Shaping a minibinder against 7,8-dihydroneopterin aldolase

A tyrosine on a strand of 7,8-dihydroneopterin aldolase from Selenomonadaceae offers a binder a broad aromatic ring to rest against. The site around it includes a loop phenylalanine and a number of polar and charged side chains. The structures and binding outcomes that follow all come from computed models of the interface, and none is measured.

Target sequence: MAKVRIHNMMFYGFHGVYEYEREQGQKFYVDIEIETKDDRMAETDDVKDGVDPAAIYDIVKDVTENKRFQMLGALSAHIGDKLLAKYPHFRTVTARIRKPSVPISGPIDYVEVETTRVQG

Starting binder, 88 residues: DRDVERAARLSPRRAARIMRELQPKIIRRQRRPDREFEPNLTEFVDLFELLAESGLLSPDVARRMLRFLVRLARRYGLLDDLRRLVRQ

The binder meets the target through helices 3 and 4 and the loop between them. Its L47, V61 and M65 lie against target Y12, its F44 and F68 cover target Q24, and its S58 and R71 engage target E65 and E23, respectively. Each trial alters the baseline, meaning the best design so far, and is compared with it.

Trial 1 combines D60F, R64E and R71P in helix 4, and the computed outcome is negative for binding. In the baseline, D60 grazes target N66, R64 lies on target F14 near the like charge of target R68, and R71 forms a salt bridge with target E23. The variant cannot be placed reliably. Proline may disrupt the helix, but no single replacement can be blamed.

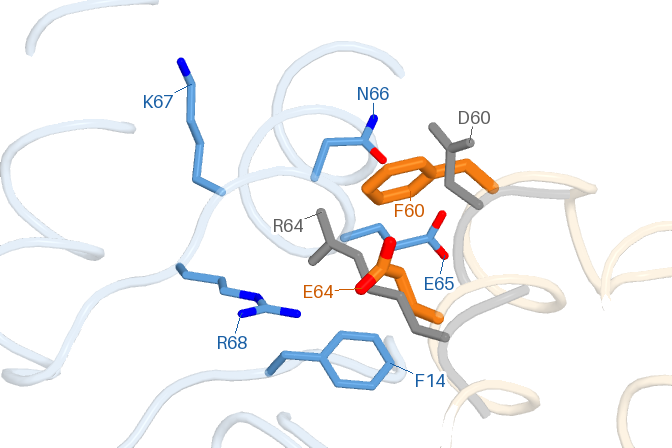
Binder R64E and D60F, laid onto the earlier design's pose, with old side chains gray, new ones orange and target F14, E65, N66, K67 and R68 blue. Dashes in these pictures mark polar contacts in a single prediction; the text counts only contacts that most of the models share.

For R71H, in trial 2, the predicted verdict is unfavorable. Histidine is shorter than arginine and mostly uncharged, so it is a poor substitute in the salt bridge with target E23. The variant has no dependable pose, however, and the cause stays open.

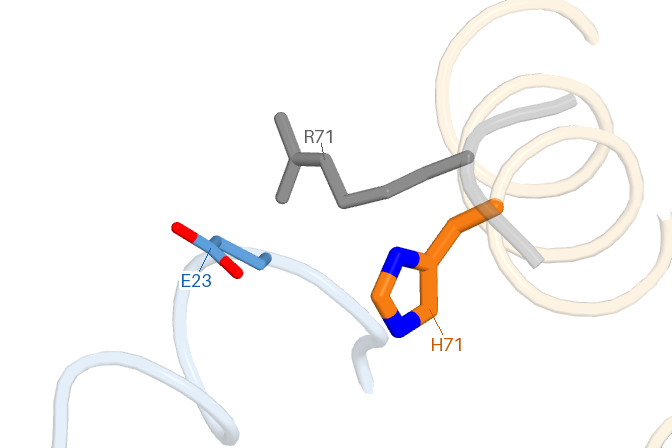
Binder R71H beside target E23.

What L47F produces in trial 3 is weaker predicted binding. The leucine, on helix 3, fits against target Y12 and K27, whereas the phenylalanine variant finds no convincing placement. A plausible inference is that the ring is too bulky for this spot.

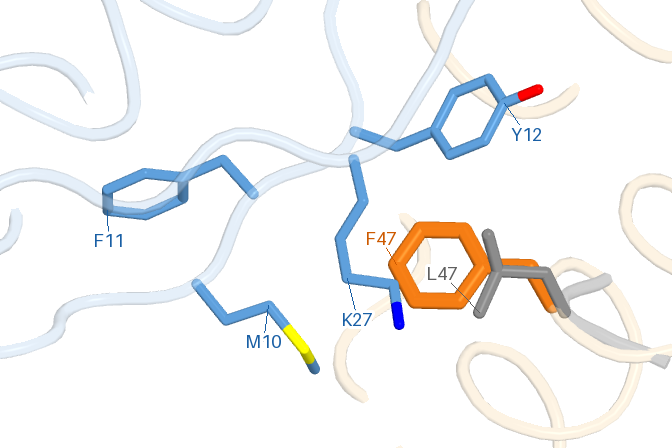
Binder L47F with target M10, F11, Y12 and K27.

Trial 4 makes the loop replacement L56N, and computed binding is flat. The leucine only brushes target Y57, K61 and E65. The asparagine variant makes a backbone hydrogen bond to target K61 without evident benefit, so leucine stays.

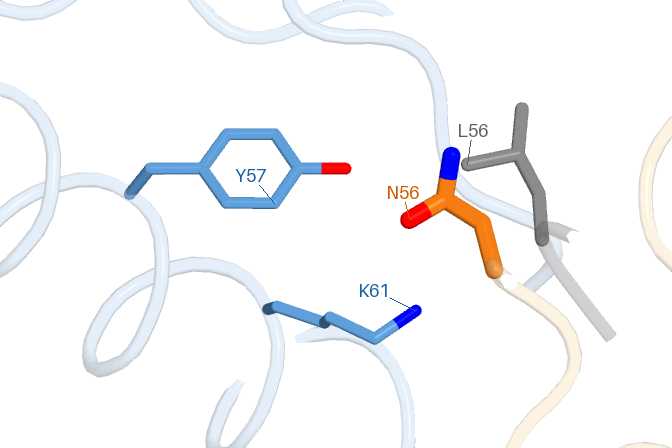
Binder L56N near target Y57 and K61.

On R71N, in trial 5, the modelled verdict is neutral. Asparagine gives up the salt bridge to target E23 and keeps no steady contact. The bridge therefore seems dispensable here, and its loss alone cannot explain the histidine result. The baseline retains R71.

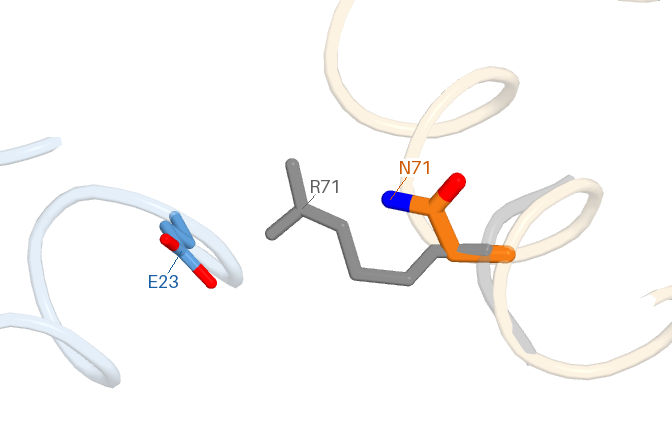
Binder R71N beside target E23.

In trial 6, M65V yields weaker predicted binding. The methionine reaches from helix 4 to target Y12, while the valine variant has no trustworthy pose. Valine is shorter and branches near the backbone, so it may both miss the ring and suit the helix less well.

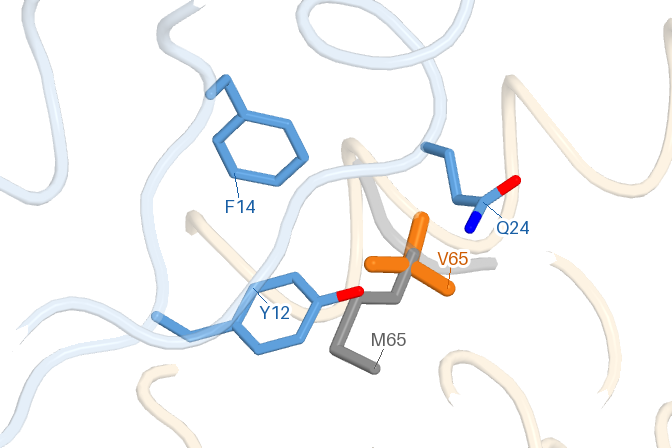
Binder M65V with target Y12, F14 and Q24.

Trial 7 sets L47T against the baseline, and the computed outcome is strongly positive. Threonine touches target Y12 and K27 just as leucine does, so the contacts do not explain the gain. Together with the phenylalanine result, it suggests that a smaller or more polar side chain lets helix 3 settle more comfortably. T47 is carried forward.

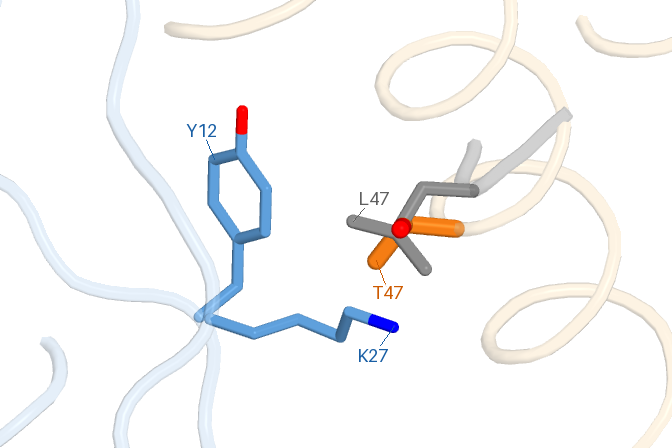
Binder L47T with target Y12 and K27.

For F68Y in helix 4, trial 8 returns a neutral prediction. The phenylalanine rests on target Q24, and tyrosine extends that contact to target E23. Binder P39 and R71 also gain packing on target Q24 and E23, respectively, but with no clear advantage the baseline is unchanged.

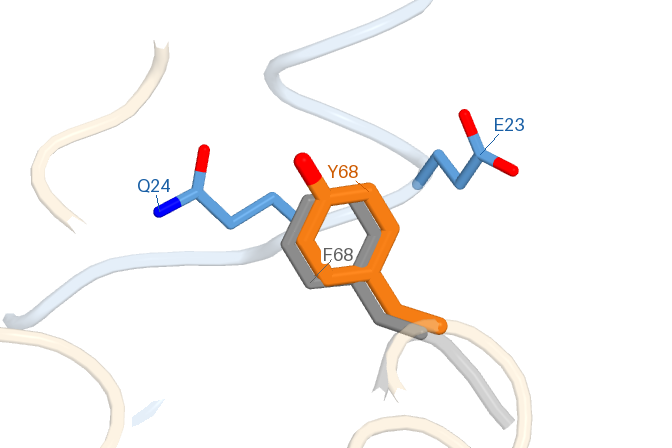
Binder F68Y with target E23 and Q24.

What S58K produces in trial 9 is much weaker predicted binding. The loop serine hydrogen bonds to target E65, and the lysine variant cannot be positioned with confidence. Although lysine complements glutamate in charge, it may be too long for this spot or be repelled by target K61.

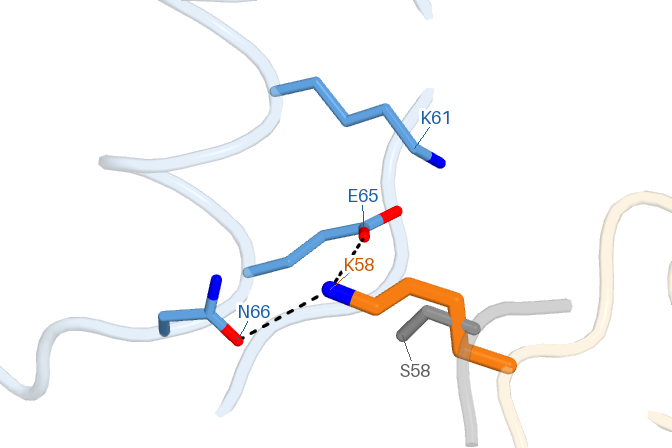
Binder S58K with target K61, E65 and N66.

Trial 10 combines S58H, V61H and M65P, with a strongly negative computed outcome. In the baseline, S58 bonds to target E65, V61 nestles among target Y12, F14 and E65, and M65 meets target Y12. No reliable pose remains. Crowding by the histidines and a proline kink in helix 4 are both plausible, and the trial cannot separate them.

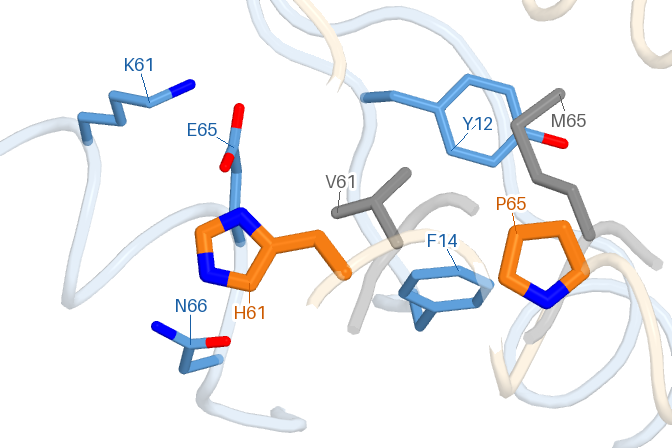
Binder V61H and M65P with target Y12, F14, K61, E65 and N66.

The predicted verdict on L50V, in trial 11, is neutral. Neither side chain holds a lasting contact with the target from this helix 3 position, which probably explains the indifference. L50 stays.

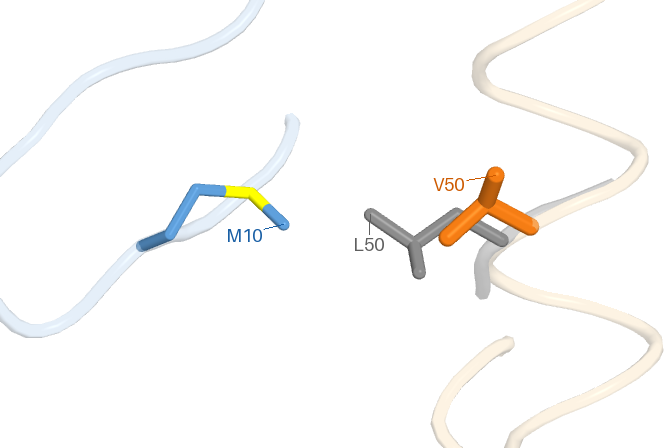
Binder L50V near target M10.

In trial 12, F68K leads to much weaker modelled binding. Where the ring lies on target Q24, lysine only skims target Y12 and Q24. Binder F44 gains contact with target Y12, but binder V61 leaves target F14 and binder R71 loses its bridge to target E23. The ring appears to help seat helix 4 as a whole.

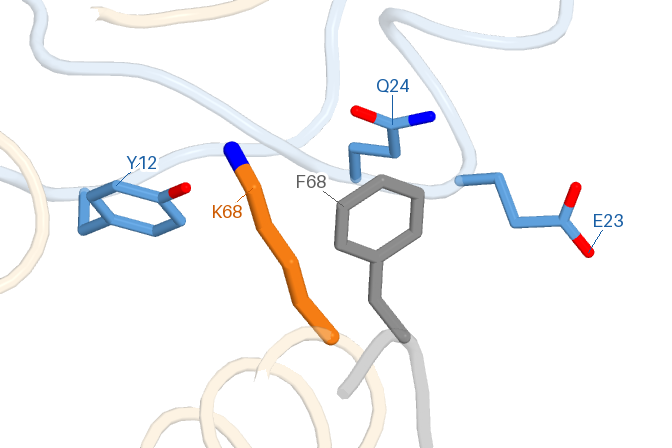
Binder F68K with target Y12, E23 and Q24.

Trial 13 places N40R in helix 3, and the computed outcome is positive. Both asparagine and arginine make only glancing contact with target Q24, so the contacts leave the improvement unexplained. R40 joins the baseline.

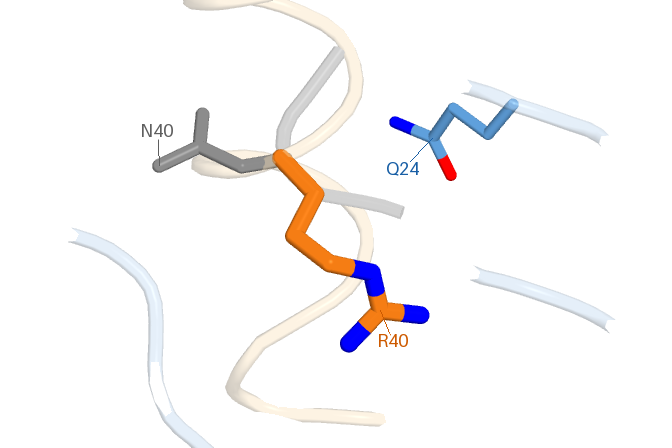
Binder N40R near target Q24.

For T47S, in trial 14, the predicted verdict is favorable. Serine keeps threonine's contact with target Y12 and drops the one with target K27, while binder R40 comes to lie against target Y20. Predicted binding thus improves from phenylalanine through leucine and threonine to serine, suggesting that helix 3 benefits from less bulk here. S47 is kept.

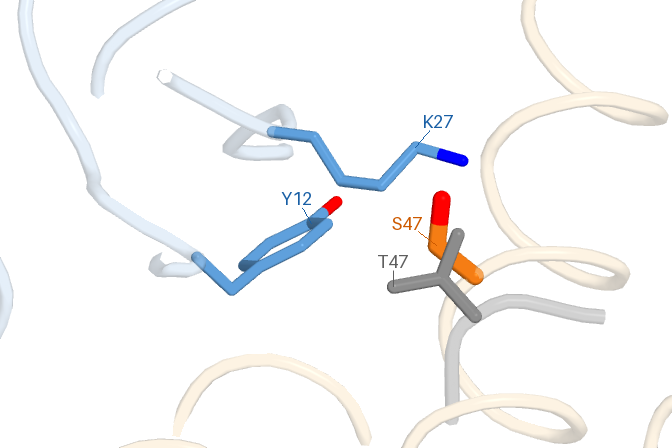
Binder T47S with target Y12 and K27.

What P39R, L50E and F68Y produce together in trial 15 is tighter predicted binding, and all three are carried forward. R39 just reaches target S101, where proline has no steady contact. L50 in this baseline grazes target M10 and K27, whereas E50 forms a salt bridge with that lysine. Binder E43 meanwhile trades its own bridge to target K27 for a hydrogen bond to target S101. Y68 preserves the ring's packing on target E23 and Q24 and adds a hydrogen bond to the latter. These polar pairings may explain the gain, but no replacement can claim it alone, and F68Y by itself is neutral in an earlier baseline.

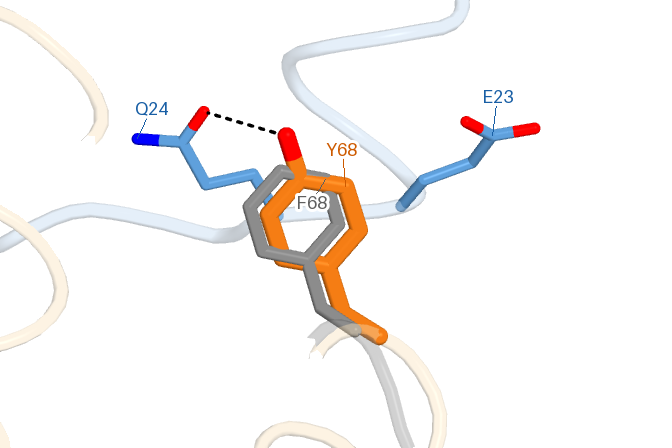
Binder F68Y beside target E23 and Q24.

Trial 16 compares Y68D with the baseline, and the computed outcome is negative. Aspartate still touches and hydrogen bonds to target Q24, but it puts a negative charge near target E23, where the tyrosine ring packs. Binder R71 loses its bridge to that glutamate, and binder R40 its backbone hydrogen bond to target Q24. Repulsion and loss of the ring probably both contribute, and Y68 stays.

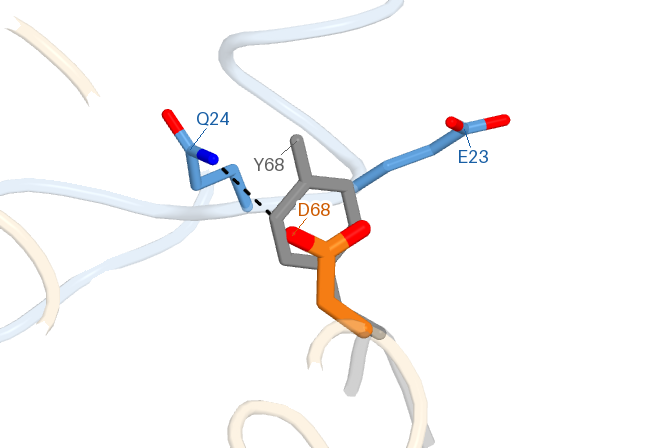
Binder Y68D with target E23 and Q24.

The best design overall comes from trial 15 and differs from the start by P39R, N40R, L47S, L50E and F68Y. It is predicted to bind far better than the starting binder, and its interface is modelled with confidence.

Final binder: DRDVERAARLSPRRAARIMRELQPKIIRRQRRPDREFERRLTEFVDSFEELAESGLLSPDVARRMLRYLVRLARRYGLLDDLRRLVRQ

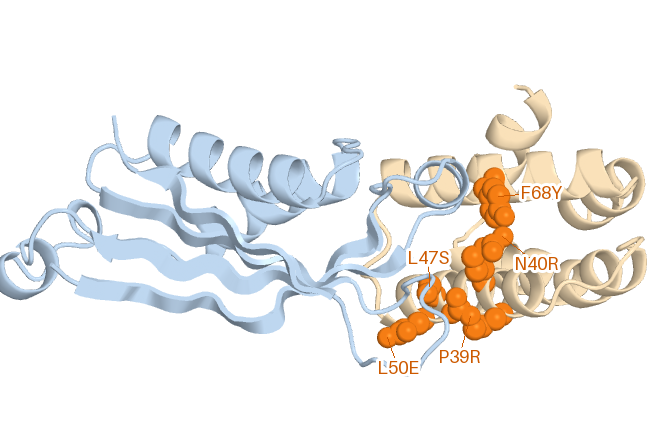
The whole final complex, with the target pale blue, the binder pale orange and side chains that differ from the start as orange spheres.

The predictions favor a binder that covers the target's M10, Y12 and F14 patch with nonpolar side chains, here L51, V61 and M65, and sets a small residue at position 47, serine being the best tried, against target Y12. They also favor a short hydrogen bonding side chain at binder position 58, facing target E65, and an aromatic ring at position 68, which joins binder F44 on target Q24. Around this core, the best design places R40 on target Y20, E43 by target S101 and E50 opposite target K27, although the separate worth of the two glutamates is untested. Binder R71 pairs with target E23, but asparagine does about as well there in the starting design.

The changes to avoid in the binder, by these predictions, are a bulky ring at 47, lysine at 58, valine at 65, histidine at 71 and a charge of either sign in place of the ring at 68. Proline in helix 4 is also suspect, though it is tested only alongside other replacements.